# Nanobody mutations at the surface of D-ribose pyranase

The target was D-ribose pyranase from *Aeromonas salmonicida*.

Target sequence: MKRGVLLNAPLSALVAQMGHTDEITVCDAGLPIPAGPERIDLALMAGTPNLQTVLKALLTDLVVEKVIMASEIKLISPDTHQALLDQIETHSLEQGKPIAIEYCLHEEFKTRSRQSKAIVRSGEITPYANLILCAGVAF

Starting nanobody, numbered sequentially along the chain: QVQLQESGGGLVQPGGSLRLSCAASGDISRLYTVGWYRQSPGKQRELVATIVGGDRINHVYSVKGRFTISRENAKNAWYLQMNSLKPEDTGVYYCHAETRLYDSSWGQGTQVTVSS

Co-folded model of the target and the binder:
């Protein structure tokens, strides 16, 4: 079997192909997914897997330099927002490099997600629980 | 397929009040989030206030205590009562509605100008 935390074949292939500044969107169950990006649908049922579980699996093998979220998350889903900030901070410390956090309107977030290499759909049902990971370099 | 129409904008002196109204028509049965955004000159559009799931009300910190969002379900309308207006509240105010699947609808915007 594959060693380590990330076992999912499509996600493992995605992470291995990420170059500097390539983007991955990790989204809730409701985010519209456009044509263009590879659609990786992990949603099993409402709430499962949640966004933080999917993010944990991706971050185990990915260097991230920037995260983009919709600014609406701050007011509408503040507990989820704080949990994601904590998870990003933990990864920043683990990878030994800072992660910039950027916000834009959800309308702009949807447009930006069209440029992602892949969009990974979770079972998350909390409003605005979506983020774009921008890949860094390990060196 | 949701149409939104704002009204109630205008020119007001500092400390004054305005009430913005948003009327919704069309396929409104699936709306989940309703609210107000504003765009000040030279800035990005920002969320001001929202009602989520029909009953959860949120206001951004800069307007808390001065602005109040409300909804009148019988008229398919929501309102922004703006009291103690300041020059920094000047901008175009947009009403917004959205389904749980993020199908968004926007009004055309109404100008609010706070100036002596």
């Amino acid at each position: 079997m594959k060693r380590g935390v990330l076992l999912n074949a499509p996600l493992s292939a995605l992470v291995a192909q990420m170059g500097h500044t390539d983007e991955i969107t990790v989204c809730d169950a409701g985010l519209p997914i456009p044509a263009g990006p590879e659609r990786i649908d992990l949603a099993l049922m409402a709430g499962t897997p949640n966004l933080q579980t999917v993010l944990k699996a991706l971050l185990t093998d990915l260097v991230v330099e920037k995260v983009i979220m919709a600014s609406e998350i701050k007011l509408i889903s503040p507990d989820t927002h704080q949990a994601l900030l904590d998870q990003i901070e933990t990864h920043s410390l683990e990878q030994g490099k800072p992660i910039a956090i950027e916000y834009c309107l959800h309308e702009e977030f949807k447009t930006r997600s069209r440029q992602s290499k892949a969009i990974v759909r979770s079972g998350e049902i909390t409003p605005y629980a979506n983020l774009i990971l921008c890949a860094g370099v390990a060196f | 397929q949701v149409q939104l129409q704002e009204s109630g904008g205008g020119l007001v002196q500092p400390g004054g009040s305005l009430r913005l109204s948003c009327a919704a028509s069309g396929d409104i049965s699936r709306l989940y989030t309703v609210g107000w955004y504003r765009q000040s000159p030279g800035k990005q559009r920002e969320l001001v206030a929202t009602i989520v799931g029909g009953d959860r009300i949120n206001h951004v910190y800069s307007v808390k205590g001065r602005f109040t969002i409300s909804r009148e379900n019988a008229k398919n309308a929501w309102y922004l009562q703006m009291n103690s207006l300041k020059p920094e509240d000047t901008g175009v105010y947009y009403c917004h509605a959205e389904t749980r699947l993020y199908d968004s609808s926007w009004g055309q915007g109404t100008q609010v100008t706070v100036s002596s």

All structures and outcomes below came from computation, and none was measured in an assay.

## CDR2 and the target helix at Leu75 and Ile76

Round 1 put leucine in place of the nanobody's Asn58, which lay against target Leu75. The mutation was predicted to improve binding greatly and became the reference, the design on which further mutations were made. Leu58 met both Leu75 and Ile76 of the target, aliphatic side chains that probably suited a hydrocarbon partner better than a polar amide.

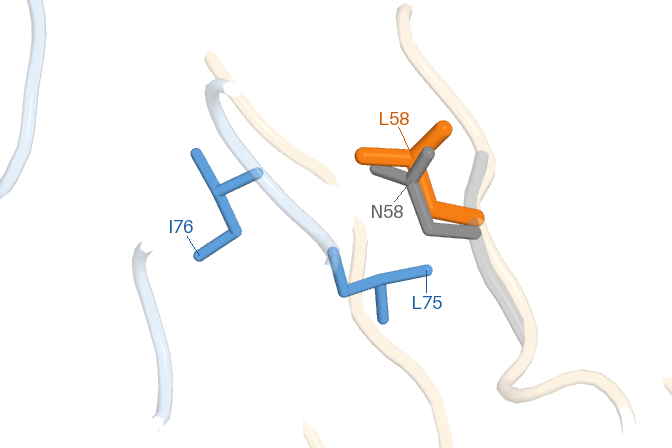
Leucine (orange) in place of Asn58 (gray), with target Leu75 and Ile76 (blue). Each close-up shows one of several predicted models, with close polar atoms joined by dashes; the text counts only contacts that most of the models share.

Round 2 tested tyrosine in place of Val52, which rested on target Ile76. This variant scored far below the reference and could not be docked reliably. The ring may have been too bulky for the space beside the helix.

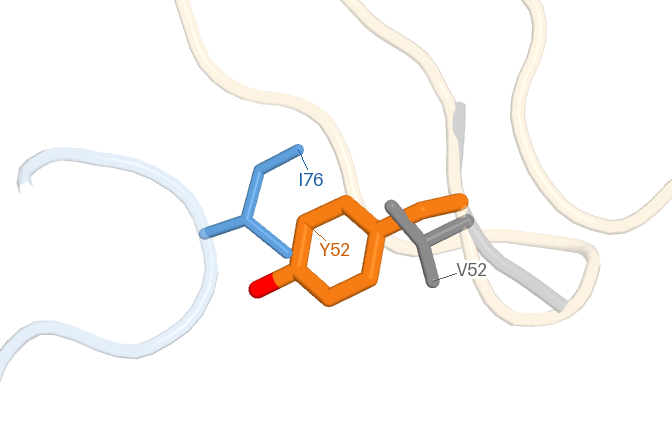
Tyrosine in place of Val52, with target Ile76.

## CDR3 and the target's loops

Round 3 introduced leucine in place of Glu98, a hydrogen-bond partner of target Tyr128. Predicted binding was much worse, and the model found no dependable arrangement. Leucine cannot accept that hydrogen bond, which plausibly explained the loss.

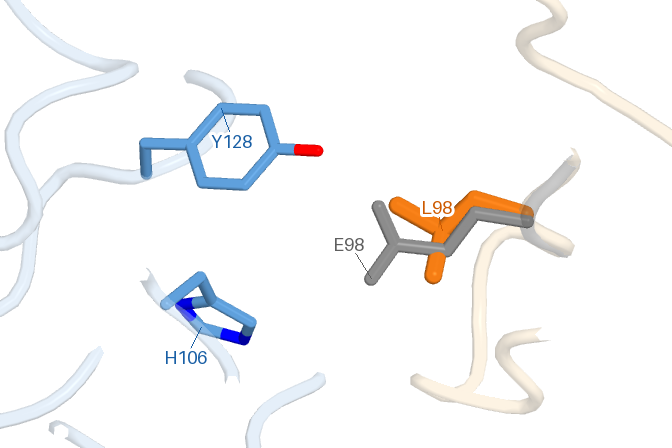
Leucine in place of Glu98, overlaid on the earlier design's pose, with target His106 and Tyr128.

In round 4, arginine stood in place of Leu101, which only grazed target Gly30 and Pro32. Predicted binding was essentially unchanged, and the reference was retained. Arg101 made the same faint contacts, suggesting a peripheral site with room for a charge.

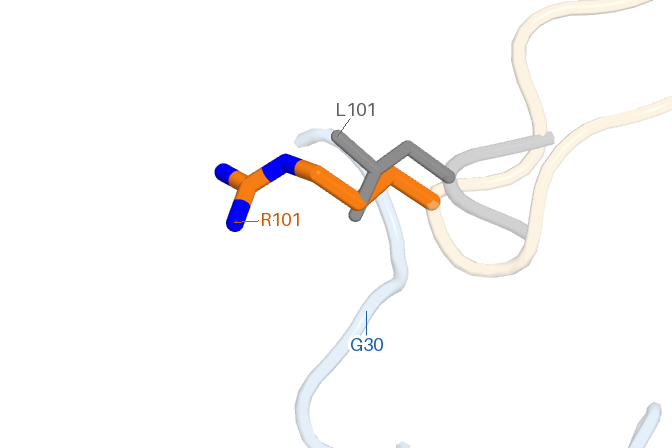
Arginine in place of Leu101, with target Gly30.

Round 5 tried valine in place of the same lightly engaged Leu101. It scored above the reference and was carried forward. Val101 still just brushed target Gly30 and Pro32, so the contacts did not explain the gain.

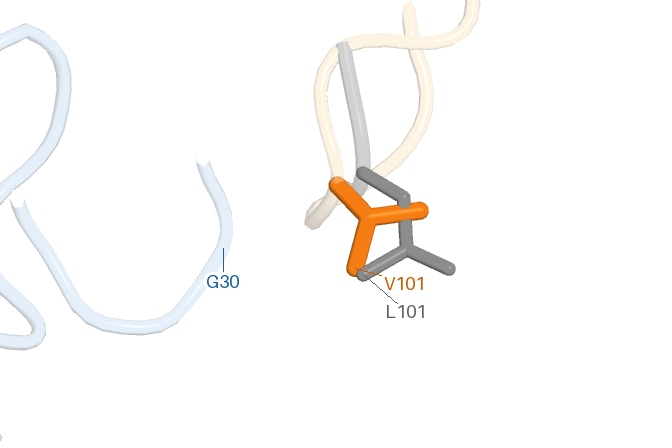
Valine in place of Leu101, with target Gly30.

## The CDRs around target Pro127, Tyr128 and Leu75

Round 6 placed methionine in CDR1 in place of Tyr32, which lightly touched target Pro127. The mutation was predicted to impair binding severely. Met32 held no stable contact, and the nanobody's Arg100 lost its hydrogen bond to the backbone of target Ile125. The ring may have helped position the neighboring loops.

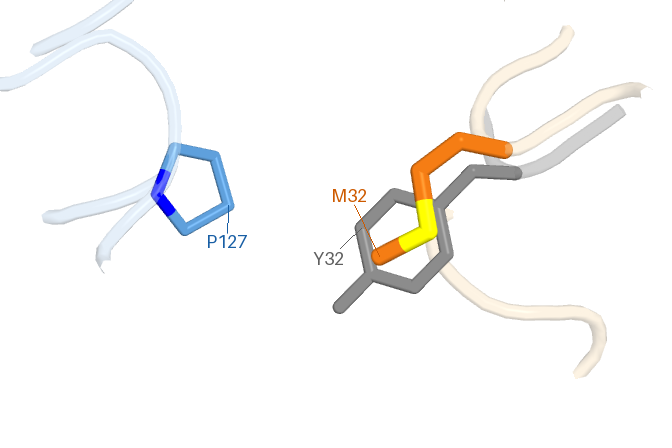
Methionine in place of Tyr32, with target Pro127.

Round 7 used phenylalanine in place of Thr50, a CDR2 residue nestled against target Ile76. The variant was predicted to bind worse. Phe50 leaned on target Leu75 instead, while the nanobody's Leu47 traded target Ile76 for Glu72. The larger side chain apparently disturbed the fit along the helix.

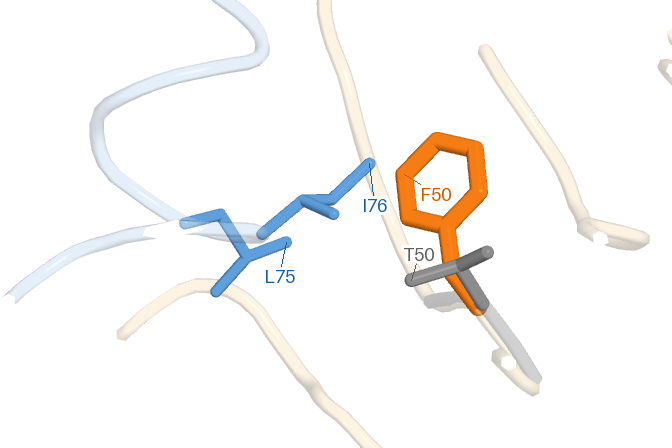
Phenylalanine in place of Thr50, with target Leu75 and Ile76.

Round 8 put leucine in place of Tyr102 in CDR3. The tyrosine sat among target Asp28, Gly30, Leu31, Pro32, His106 and Tyr128. It hydrogen-bonded to Asp28, Asn130 and the Tyr128 backbone, and its own backbone bonded to target Lys110. The variant scored far below the reference, with no trustworthy pose. Leucine lacks both the ring and the hydroxyl that this partly polar pocket seemed to require.

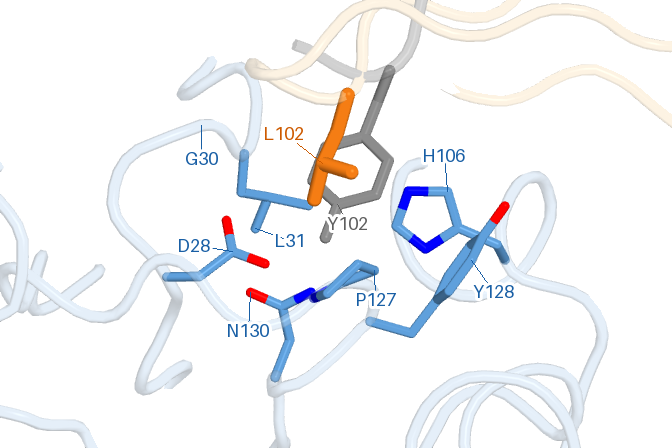
Leucine in place of Tyr102, with target Asp28, Gly30, Leu31, His106, Pro127, Tyr128 and Asn130.

Round 9 combined methionine in place of Tyr32, valine in place of Thr33 and lysine in place of Ile57. Of the old residues, only Tyr32 reached the target, skimming Pro127. The set was predicted to bind much worse, and its placement was uncertain. Met32 had already fared badly alone, but the separate effects here could not be resolved.

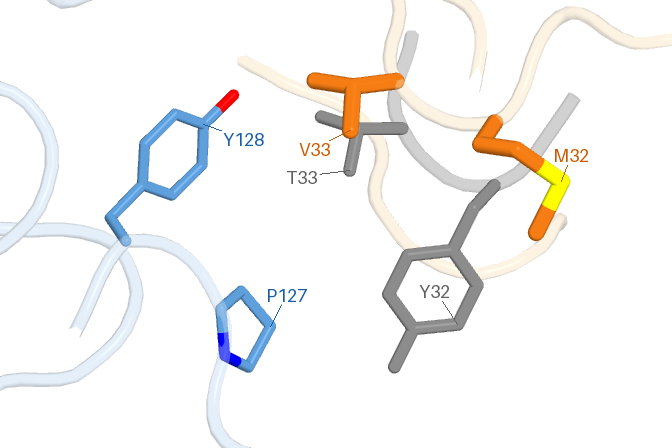
Methionine and valine in place of Tyr32 and Thr33, with target Pro127 and Tyr128.

Round 10 examined asparagine in place of His59, at the fringe of target Leu75. This mutation was predicted to impair binding. Asn59 kept the same glancing contact, which left the decline unexplained.

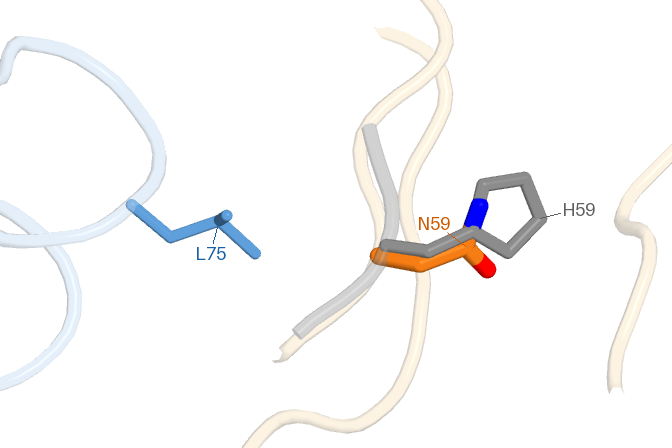
Asparagine in place of His59, with target Leu75.

Round 11 tested arginine in place of Tyr32, the light contact with target Pro127. Predicted binding fell sharply, and no reliable complex emerged. A charged, flexible side chain was perhaps a poor substitute for a ring beside proline.

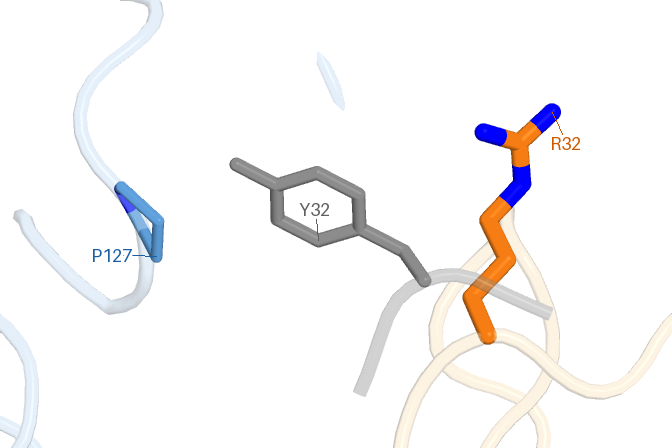
Arginine in place of Tyr32, with target Pro127.

Round 12 brought together phenylalanine in place of Leu31, methionine in place of Tyr32 and valine in place of Thr33. Tyr32 grazed target Pro127, and the other old residues had no lasting contact. The combination was predicted to improve binding and became the reference.

Met32 now settled against target Pro127 and Tyr128, Val33 brushed target Ile76 and Tyr128, and Phe31 made no consistent contact. The nanobody's Glu98 also gained packing against Tyr128. Arg100 lost its backbone partner as in round 6, so that hydrogen bond appeared dispensable in this setting. Closer packing around Tyr128 was a plausible source of the gain. No single mutation could be credited: Met32 and Val33 had failed alongside Lys57, and Phe31 was never tested alone.

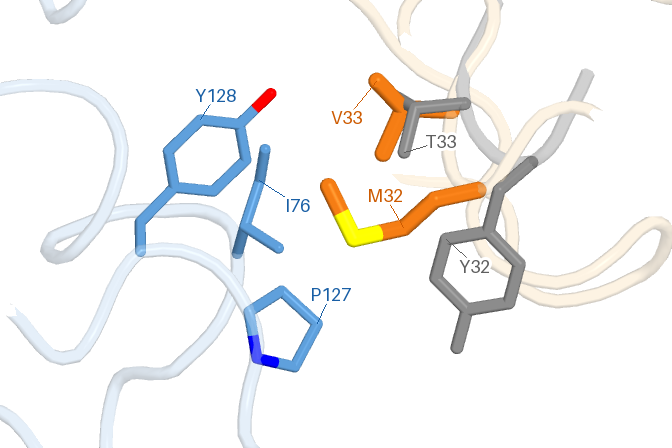
Methionine and valine in place of Tyr32 and Thr33, with target Ile76, Pro127 and Tyr128.

In round 13, threonine went in place of Val34, which had no persistent target contact. The variant scored level with the reference and was not kept. Thr34 likewise stayed clear of the target, and although the nanobody's Arg45 lost its packing on target Leu105, the similarly shaped side chain seemed tolerated.

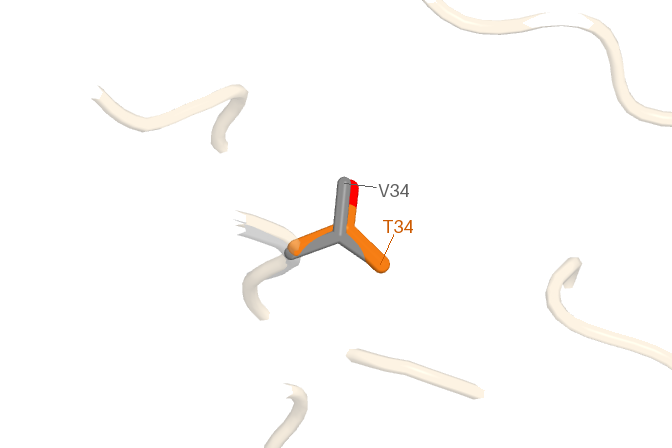
Threonine in place of Val34, with no target residue near enough to draw.

Round 14 introduced histidine in place of Thr50, the neighbor of target Ile76. It was predicted to bind far worse. His50 made only marginal contact with target Leu75 and Ile76. Elsewhere, the nanobody's Tyr37 and Trp106 lost packing on target Glu72 and Glu107, respectively, and the Tyr102 backbone lost its bond to target Lys110. As with phenylalanine, a ring here probably crowded the helix, this time loosening distant contacts too.

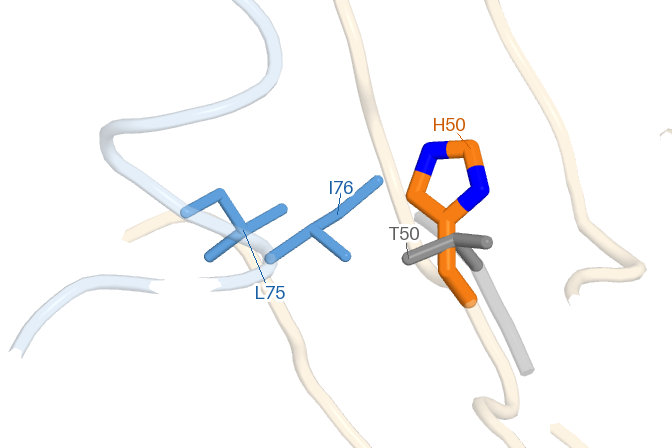
Histidine in place of Thr50, with target Leu75 and Ile76.

## CDR3 and CDR2 between the target's loops and helices

Round 15 tried methionine in place of Tyr102, which filled and hydrogen-bonded within the pocket around target Asp28, His106 and Tyr128. The mutation was predicted to impair binding heavily. Met102 retained only target Pro32, and the nanobody's Met32 no longer packed against target Tyr128. Together with the leucine result, this suggested that hydrophobicity alone could not replace tyrosine.

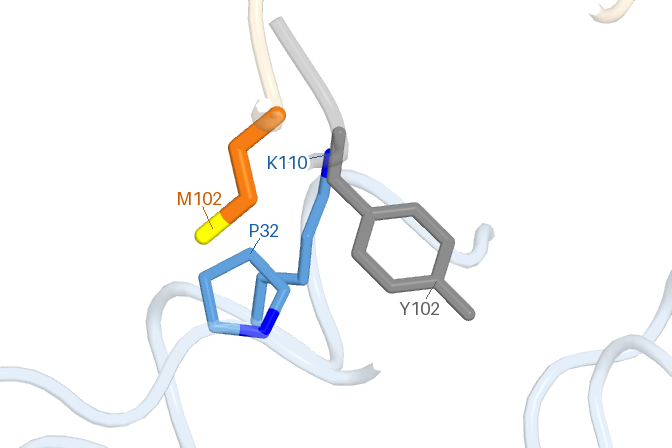
Methionine in place of Tyr102, the old binder overlaid on the new pose, with target Pro32 and Lys110.

Round 16 combined isoleucine in place of Val52, methionine in place of Glu98 and alanine in place of Ser104. Val52 rested on target Ile76, and Ser104 hydrogen-bonded to target Glu107. Glu98 bonded to and packed against target Tyr128, while lying near the like charge of Glu107. The variant scored far below the reference and had no credible pose. Losing the polar contacts may have outweighed any relief from charge repulsion, though no mutation was isolated.

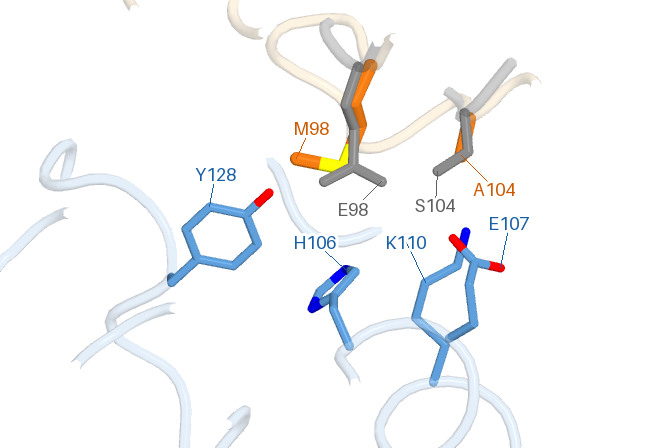
Methionine and alanine in place of Glu98 and Ser104, with target His106, Glu107, Lys110 and Tyr128.

Round 17 put phenylalanine in place of Val101, at the edge of target Gly30 and Pro32. Predicted binding hardly moved, and valine stayed. Phe101 touched the same residues just as lightly, so smaller size alone was unlikely to explain valine's earlier advantage.

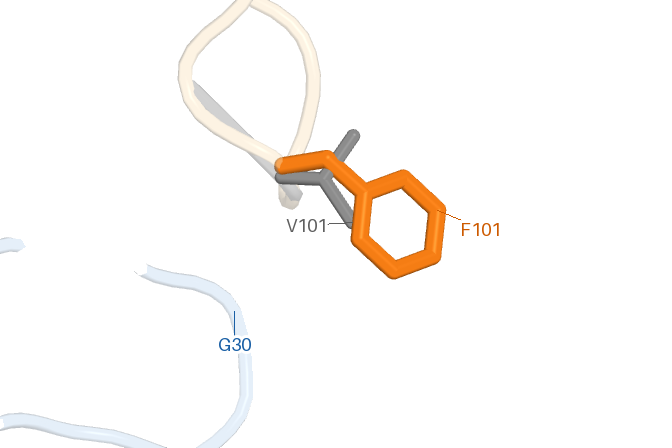
Phenylalanine in place of Val101, with target Gly30.

## The complete interface

The best design was the round 12 reference, which carried Phe31, Met32, Val33, Leu58 and Val101. It was predicted to bind far better than the starting nanobody, with a confidently modelled interface.

Final sequence: QVQLQESGGGLVQPGGSLRLSCAASGDISRFMVVGWYRQSPGKQRELVATIVGGDRILHVYSVKGRFTISRENAKNAWYLQMNSLKPEDTGVYYCHAETRVYDSSWGQGTQVTVSS

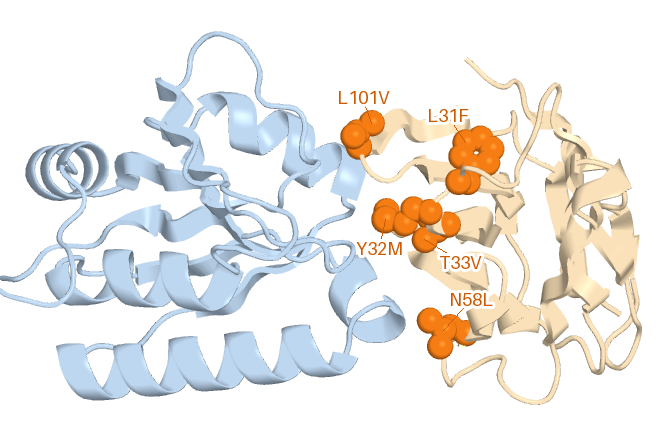
The final complex, with the target in pale blue, the nanobody in pale orange and the mutated side chains as orange spheres.

The predictions favored tyrosine at nanobody position 102, offering both a ring and a hydroxyl to the target pocket around Asp28 and Tyr128. They also favored keeping Glu98 as a hydrogen-bond partner for target Tyr128. Ser104 supplied a bond to target Glu107, although it was never changed alone.

Against target Leu75 and Ile76, the preferred side chains were leucine at 58 and the compact Thr50 and Val52, with histidine better than asparagine at nearby position 59. The nanobody's Tyr37, Arg45, Leu47, Arg56 and Trp106 completed the modelled interface but went untested. Met32 on target Pro127 and Tyr128 was favored only together with Phe31 and Val33, whereas position 101 accepted varied side chains.

The changes the predictions argued against were rings at 50 or 52, aliphatic replacements at 98 or 102, and methionine or arginine at 32 without other CDR1 mutations.